The target was a tetratricopeptide repeat protein from Hymenobacter: MPEPMSRAEHLQWAKDRALAYVDAGDLASAGASFLSDLSKHPAIKPGTVHLLYALEALSGGLNTPDKVRAFINGTN

The starting binder was an antibody Fv, numbered sequentially along each chain: VH: EVQLQQSGAEIVRSGASVKLSCAASGFTSTHAYMHWVKQRPEQGLEWIGWINLGKGNTAYAPKFQGKATMTADTSSNTAYLQLSRLTSEDTAVYFCNGLVIDLEEDYLNYWGQGTTLTVSS VL: DVLMTQTPLSLPVSLGDQASISCRSSQSLELFPGINFLEWYLQKPGQSPKLLIYKASNRESGVPDRFSGSGSGTDFTLKISRVEAEDLGVYYCFQGLLLPSTFGGGTKLEIK

The two are predicted to dock like this:
């Protein structure tokens, strides 16, 4: 079996997939892809970022492609 | 080291407006929020709102809708709180509180020193 | 709005006593399974508030281990196992992720 991705590799993979949805104009799929992919690595715990996504959606923080990119790229 | 430096004390006439500032230094995160908190003399803490420093979106407590306007300048990493139509009820200490969140579930939480606003009649 | 009710409002203690402060929220703060988004702050006279506990039970860096937080859902407790003079001041609970964010009314810890 190949070695599992490192945390950093997995995070970048999740970002790249989500950003492809943003580039295609599908902001809802970008968010769903990102949050789902983040929860698939044992070094990344579900938690505050998932709740921040909801908070940002309610406050207009995810209503343009640039804002969604900023959320995705700013997650570390 | 992260520091939040707030602007100096203000004495302002009733009916006027004031703009308070909170300059952040040493921040390196992209999920960064600036909360504003009011404390009247001898009273508790009241949350005014937060602003996302990178994106500029905001949330306000209902009591402060129309009273407070929060903005941020990303180039100087400075948040601003503007208070309008000042009355004696606005006399208070105003704190900025920076919150930085990442996937490690560690909170980075920083407070400015507070700015005293006195509204004179 | 989420109401945050602290009890007691004033807590007189002797140095070395255990102190216990309660915070009740009007809505659950368990916003993600097993994770409660409740913070505790201490404000000493003339100072800015200082974070003690985040996510109900996690001590902030530099906070002495005599401080502990517990609880879930709507009921939370801050305990100080052995009160020292530097612990005096007003304690606030706070929730920051439900809009609007809200503070509790405060509990003044003071010497008898």
């Amino acid at each position: 079996m190949p070695e599992p991705m490192s945390r950093a590799e997995h995070l970048q993979w999740a970002k790249d997939r989500a950003l492809a949805y943003v580039d295609a104009g599908d902001l809802a799929s970008a968010g769903a892809s990102f949050l789902s992919d983040l929860s698939k690595h044992p070094a990344i715990k579900p938690g505050t970022v998932h709740l921040l996504y909801a908070l940002e959606a309610l406050s207009g923080g995810l209503n343009t492609p640039d804002k969604v990119r900023a959320f995705i790229n700013g997650t570390n | 080291e992260v520091q939040l430096q707030q602007s100096g004390a203000e004495i302002v006439r009733s009916g006027a407006s004031v703009k308070l500032s909170c300059a952040a230094s040493g921040f390196t995160s992209t999920h960064a929020y600036m909360h504003w908190v009011k404390q009247r003399p001898e009273q508790g803490l009241e949350w005014i709102g937060w602003i996302n420093l990178g994106k500029g979106n905001t949330a306000y407590a209902p009591k402060f809708q129309g009273k407070a306007t929060m903005t941020a300048d990303t180039s100087s990493n400075t948040a601003y709180l503007q208070l309008s139509r000042l009355t004696s009820e606005d006399t208070a200490v105003y704190f900025c509180n920076g919150l930085v969140i990442d996937l490690e579930e560690d909170y980075l939480n920083y407070w400015g020193q507070g700015t005293t606003l006195t509204v004179s009649s | 709005d989420v109401l945050m009710t602290q009890t007691p409002l004033s807590l007189p203690v002797s140095l070395g006593d255990q102190a216990s402060i309660s915070c009740r929220s009007s809505q659950s703060l368990e916003l993600f399974p097993g994770i409660n988004f409740l913070e505790w702050y201490l404000q000493k006279p003339g100072q800015s508030p200082k974070l003690l506990i985040y996510k109900a039970s996690n001590r902030e860096s530099g906070v002495p281990d005599r401080f502990s937080g517990s609880g879930s859902g709507t009921d939370f407790t801050l305990k100080i196992s052995r009160v020292e003079a530097e612990d005096l001041g007003v304690y606030y609970c706070f929730q920051g992720l439900l809009l609007p964010s809200t503070f509790g009314g405060g509990t003044k810890l003071e010497i008898k």

All structures and binding outcomes here were predictions, with no experimental measurements behind them.

## Candidate 1

Heavy T58K changed a residue that grazed target S59, and light F32Y one that rested on target G47. Together they made predicted binding stronger, and this candidate replaced the starting design as the template.

Light Y32 reached target S39, P46 and H50 as well as G47, while heavy K58 stayed peripheral. The tyrosine's broader fit against the target's loop and helix was the likelier cause, although neither mutation was tested alone.

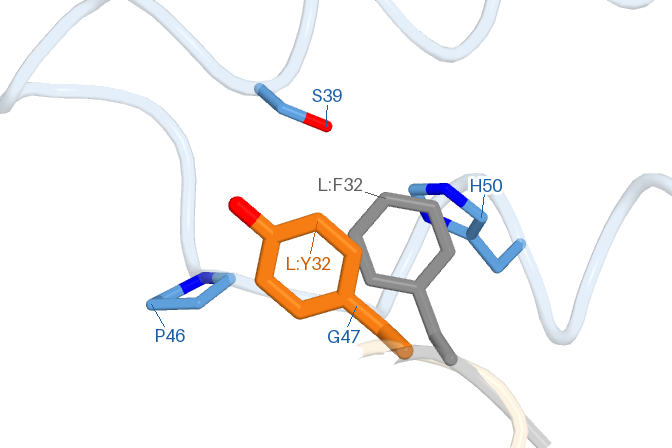
Light F32Y beside target S39, P46, G47 and H50, with the old side chain gray, the new one orange and the target blue. The close-ups each come from a single predicted structure, whose polar contacts are dashed; only those that persist from model to model count as bonds in the text.

## Candidate 2

Heavy K55S removed a salt bridge to target E56, light Y32F reverted the new tyrosine, and light S101A changed a residue without a steady contact. If these mutations went ahead, the template was expected to remain the better binder.

Heavy S55 and light A101 made no lasting contact, and light F32 kept only target H50. Either the lost charge pair or the reduced packing could have been responsible.

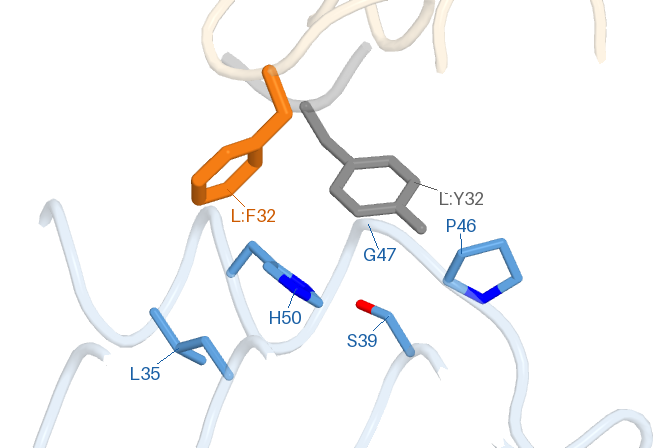
Light Y32F near target S39, P46, G47 and H50.

## Candidate 3

Heavy I101V and Y107W were combined with light K55R. The isoleucine had touched target L51 and L52, the tyrosine L51, and the lysine had hydrogen-bonded to target T48 and the P46 backbone. Predicted affinity decreased sharply relative to the template.

Heavy V101 met target T48 and L52, heavy W107 met T48, and light R55 lay against G47 while bonding to T48. Both heavy positions had left target L51, suggesting poorer coverage of the hydrophobic helix face.

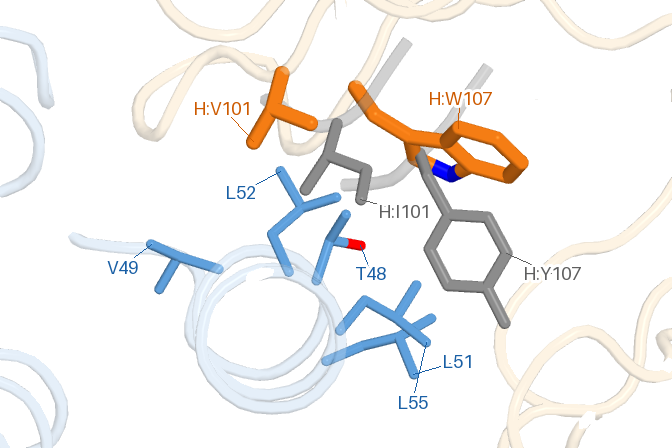
Heavy I101V and Y107W near target T48, L51 and L52.

## Candidate 4

Light Y32F, L97F and L99A altered, respectively, the ring spanning target S39, P46, G47 and H50, a leucine skimming L51, A54 and L58, and a leucine against L58. The computed comparison with the template was roughly flat for binding, and the template was retained.

Light F32 lost target S39 and light A99 lost contact altogether, but light F97 settled onto target L51 and L55. Gains and losses in packing may have cancelled.

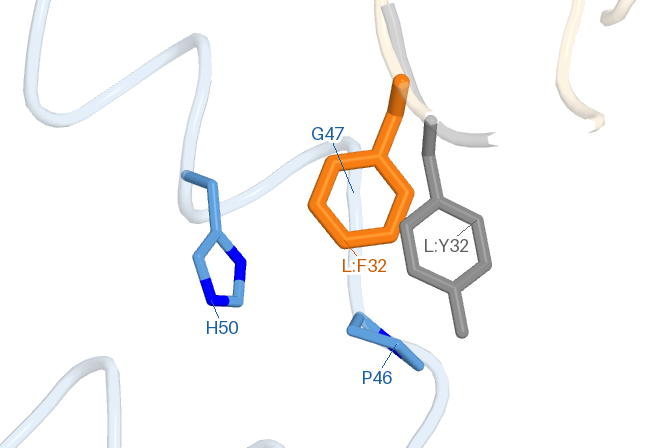
Light Y32F beside target P46, G47 and H50.

## Candidate 5

Heavy H31K replaced a histidine lying against target L52, while heavy K58S and D102L changed residues that only brushed target S59 and T48, respectively. These mutations made modelled binding much weaker.

Heavy K31 kept target L52 and bonded to the G74 backbone, and the other two positions stayed marginal. Nearby, heavy L103 lost target T48 and light Y32 lost G47. These modest changes did not explain so large a decline.

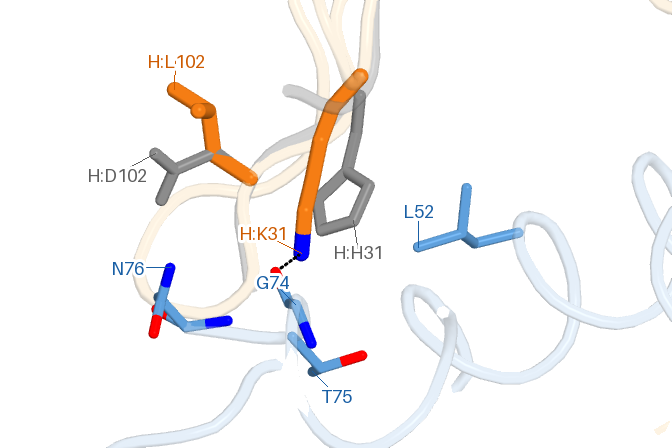
Heavy H31K and D102L with target L52, G74, T75 and N76.

## Candidate 6

Light L31F and Y32R changed neighbours that both touched target H50, the tyrosine also covering S39, P46 and G47. With both in place, the template was predicted to be about matched, so it was kept.

Light F31 contacted target H50 and L51, and light R32 confined itself to H50, adding a hydrogen bond. The tyrosine's broad contact appeared replaceable, at least alongside a larger hydrophobic neighbour.

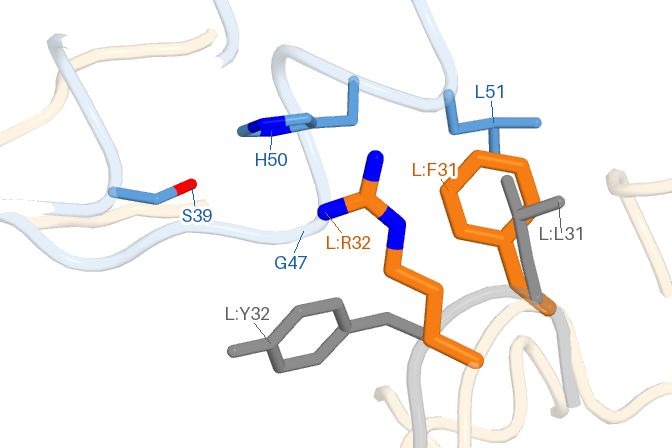
Light Y32R and L31F near target S39, G47, H50 and L51.

## Candidate 7

Light L31T alone put a small polar residue where leucine had leaned on target H50. Computed affinity decreased relative to the template.

The threonine held no steady contact, and light Y32 slipped away from target S39, P46 and G47. The leucine had probably helped to position its neighbour, showing how one side chain can support contacts beyond its own.

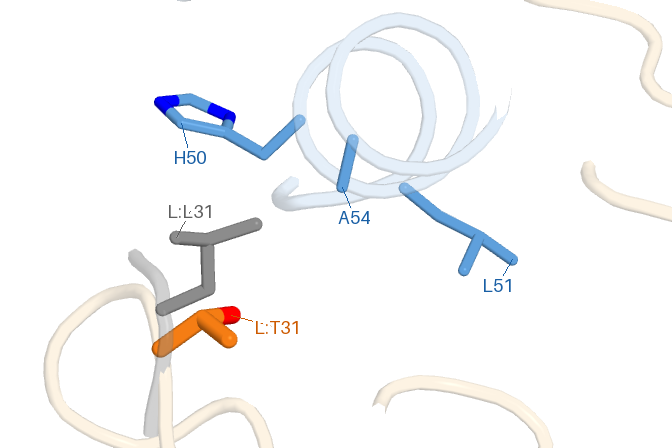
Light L31T near target H50, L51 and A54.

## Candidate 8

Heavy Y33I accompanied light L31M and F37W. The tyrosine had covered target L52 and L55 and hydrogen-bonded to E56; the leucine had touched target H50, and the phenylalanine G47 and L51. Against the template, the computed outcome was negative for binding.

Heavy I33 retained only target L52 and light M31 disengaged, although light W37 added target T48. Isoleucine has no hydroxyl to offer a carboxylate, a plausible cost, but the loss at light position 31 may also have mattered.

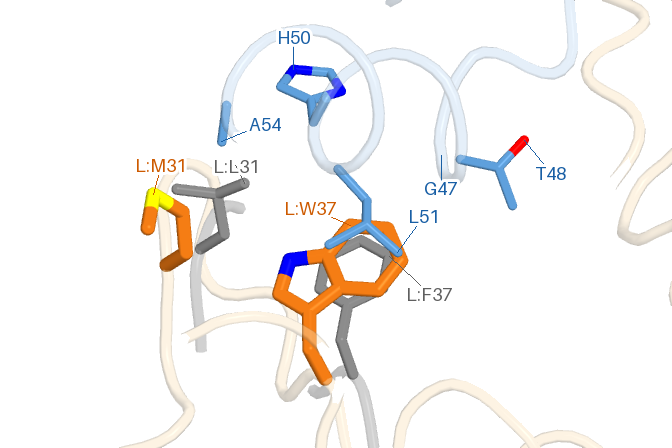
Light F37W and L31M near target G47, T48, H50 and L51.

## Candidate 9

Heavy A32F, I101L and Y107R came together. The alanine had no stable target contact, the isoleucine had touched target L51 and L52, and the tyrosine L51. The mutations made predicted binding stronger, and all were carried into the new template.

Heavy L101 kept both target leucines, while heavy F32 and R107 made no steady contact. Heavy H31 gained packing with target F71 and a hydrogen bond to T75. An indirect adjustment of the binder's loops was plausible, but no single mutation could be credited.

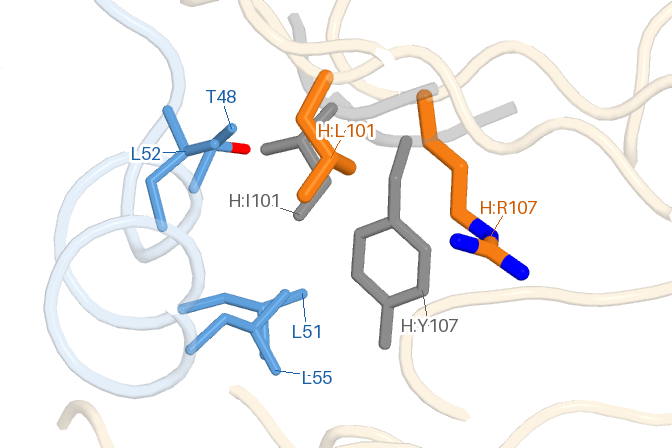
Heavy I101L and Y107R near target T48, L51, L52 and L55.

## Candidate 10

Heavy K58D and L103W were joined by light I35F. Heavy L103 had nestled among target I44, T48, V49, T75 and N76, bonding backbone to backbone with N76. The lysine had grazed target S59, and the isoleucine had touched P46. If these changes were adopted, the template was expected to be by far the better binder.

Heavy W103 shifted toward target L52 and F71, leaving I44 and T48 and trading the N76 bond for one to the G74 backbone. Heavy D58 stayed marginal, and light F35 added target G47. Tryptophan was probably too bulky for the leucine's niche.

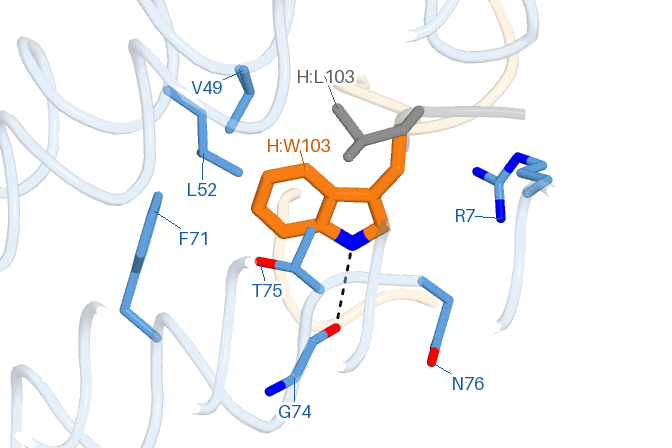
Heavy L103W among target V49, L52, F71, G74, T75 and N76.

## Candidate 11

Heavy N57Y replaced a hydrogen-bond partner of target E56 and S59, and heavy L101P a leucine covering target L51 and L52. Predicted affinity fell far below that of the template.

Heavy Y57 exchanged both bonds for one to the target G61 backbone, and heavy P101 kept only target L52. Tyrosine may have been too long for the compact polar site, while proline could have distorted CDR-H3.

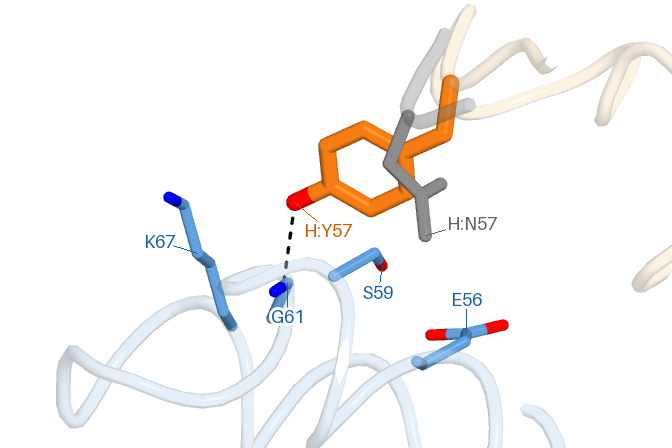
Heavy N57Y near target E56, S59, G61 and K67.

## Candidate 12

Heavy L103R put a charge on the residue lodged beside target I44 and V49, and heavy E104Q neutralized one at the fringe of target R7, K45 and N76. The computed comparison with the template was strongly negative for binding.

Heavy R103 merely brushed target R7 and N76, losing the backbone bond, and heavy Q104 moved against I44 and V49 instead. This largely nonpolar niche seemingly excluded arginine and was poorly served by glutamine.

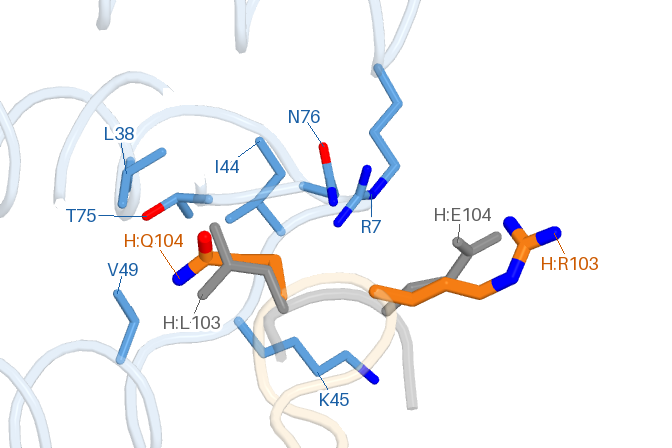
Heavy L103R and E104Q near target R7, I44, V49 and N76.

## Candidate 13

Heavy W50L, light Y32L and light K55L each introduced leucine. The tryptophan had covered target L55 and S59, the tyrosine S39, P46, G47 and H50, and the lysine had bonded to P46 and T48. The mutations left predicted binding about the same, and the template stood.

The binder shifted on the target. Heavy L50 added target L58, light L32 moved to target L35, and light L55 lay on target G47 and L51. New hydrogen bonds from heavy N57 and K58 to the target S59 backbone may have helped offset the losses.

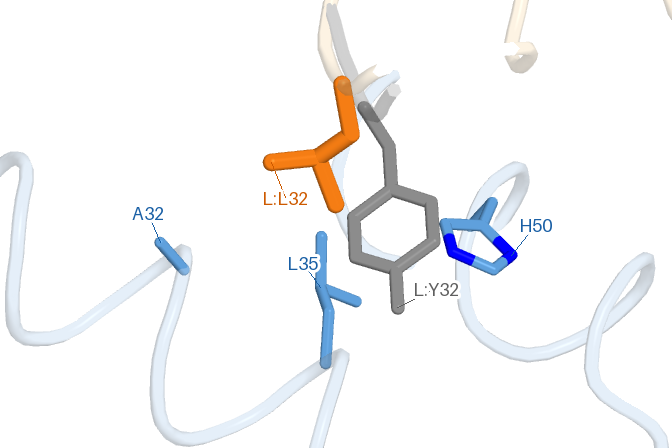
Light Y32L near target A32, L35 and H50.

## Candidate 14

Heavy L101Q, light L97R and light L99S made three leucines polar. The first had packed against target L51 and L52, the second had skimmed L51 and L58, and the third had touched L58. With these changes made, the template was predicted to be much the better binder.

No reliable binding arrangement emerged, so new contacts could not be assigned. Facing a leucine-rich helix with polar groups probably removed much of the hydrophobic drive to associate.

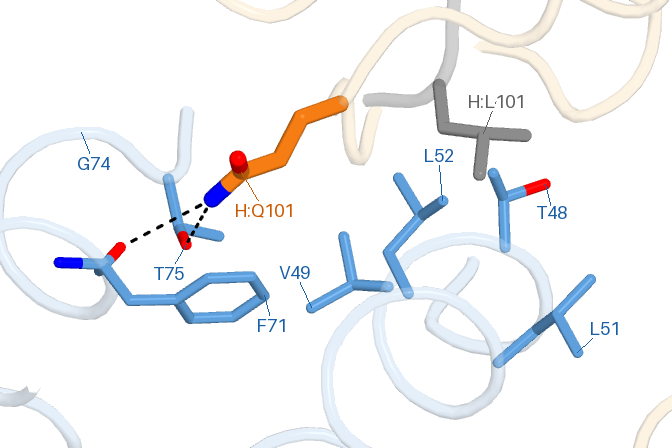
Heavy L101Q with target T48, V49, L51 and L52.

## Candidate 15

Heavy N109D added a negative charge at a CDR-H3 position with no steady target contact. Predicted affinity increased relative to the template, and the mutation was carried forward.

The aspartate likewise made no steady contact. The gain belonged to this mutation alone, but contacts did not explain it; an effect on loop shape or electrostatics remained conjecture.

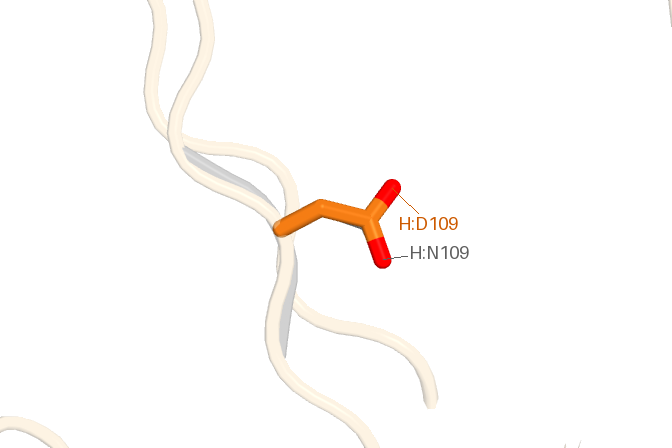
Heavy N109D, with no target residue close enough to be drawn.

## Candidate 16

Heavy S29F, T30S and K55S changed, respectively, a serine without stable target contact, a threonine bonded to the target G74 backbone, and the lysine paired with target E56. Against the template, the computed outcome was positive for binding, and all three were kept.

Heavy S30 packed against target N76 and bonded to its backbone, while heavy F29 and S55 held no steady contact. Heavy H31 gained a bond to the target F71 backbone, and heavy L99 and L101 reached target L52 and V49, respectively. Reseating of the loops may have helped. Since heavy K55S had also appeared in the unsuccessful candidate 2, its own effect remained unresolved.

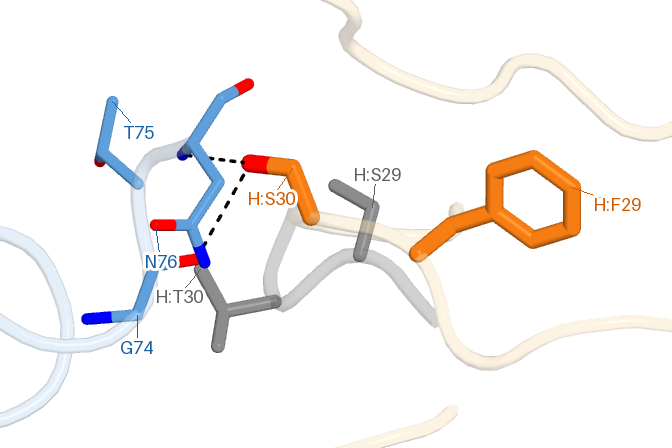
Heavy T30S and S29F near target G74, T75 and N76.

## What the predictions favored

Candidate 16 was the best design overall, with far stronger predicted binding than the start. It carried heavy S29F, T30S, A32F, K55S, T58K, I101L, Y107R and N109D, together with light F32Y.

Its sequence was: VH: EVQLQQSGAEIVRSGASVKLSCAASGFTFSHFYMHWVKQRPEQGLEWIGWINLGSGNKAYAPKFQGKATMTADTSSNTAYLQLSRLTSEDTAVYFCNGLVLDLEEDRLDYWGQGTTLTVSS VL: DVLMTQTPLSLPVSLGDQASISCRSSQSLELYPGINFLEWYLQKPGQSPKLLIYKASNRESGVPDRFSGSGSGTDFTLKISRVEAEDLGVYYCFQGLLLPSTFGGGTKLEIK

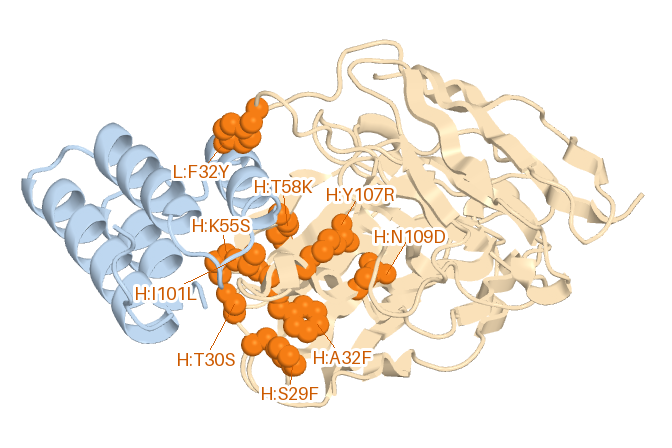
The final complex, with the target pale blue, the binder pale orange and side chains that differ from the start as orange spheres.

The predictions favored medium-sized hydrophobic side chains in CDR-H3. Heavy L103 sat among target L11, L38, I44 and V49, secured by backbone bonds to K45 and N76, while heavy L101 covered target T48, V49 and L52. Heavy W50 and L99 and light F37, L97 and L99 extended this nonpolar surface over target L51, L52 and L55.

Around that core, they favored hydrogen-bonding groups: heavy Y33, N52 and N57 for target E56, heavy S30 and H31 for the target's C-terminal stretch, heavy D106 for target T48, and light K55 for the target P46 backbone. Acidic heavy E104 paired with target R7, whereas the salt bridge from heavy K55 proved dispensable. Leucine was preferred to threonine at light 31, and aspartate to asparagine at heavy 109, although neither position was among the final contacts. Light 32 accepted varied side chains in combination with other changes.

The predictions disfavored designs with a bulky or charged residue at heavy 103, with valine, proline or glutamine at heavy 101, or without the bonds from heavy 33 or 57 to target E56. Each of these came with other mutations, so the individual penalties remained inferences.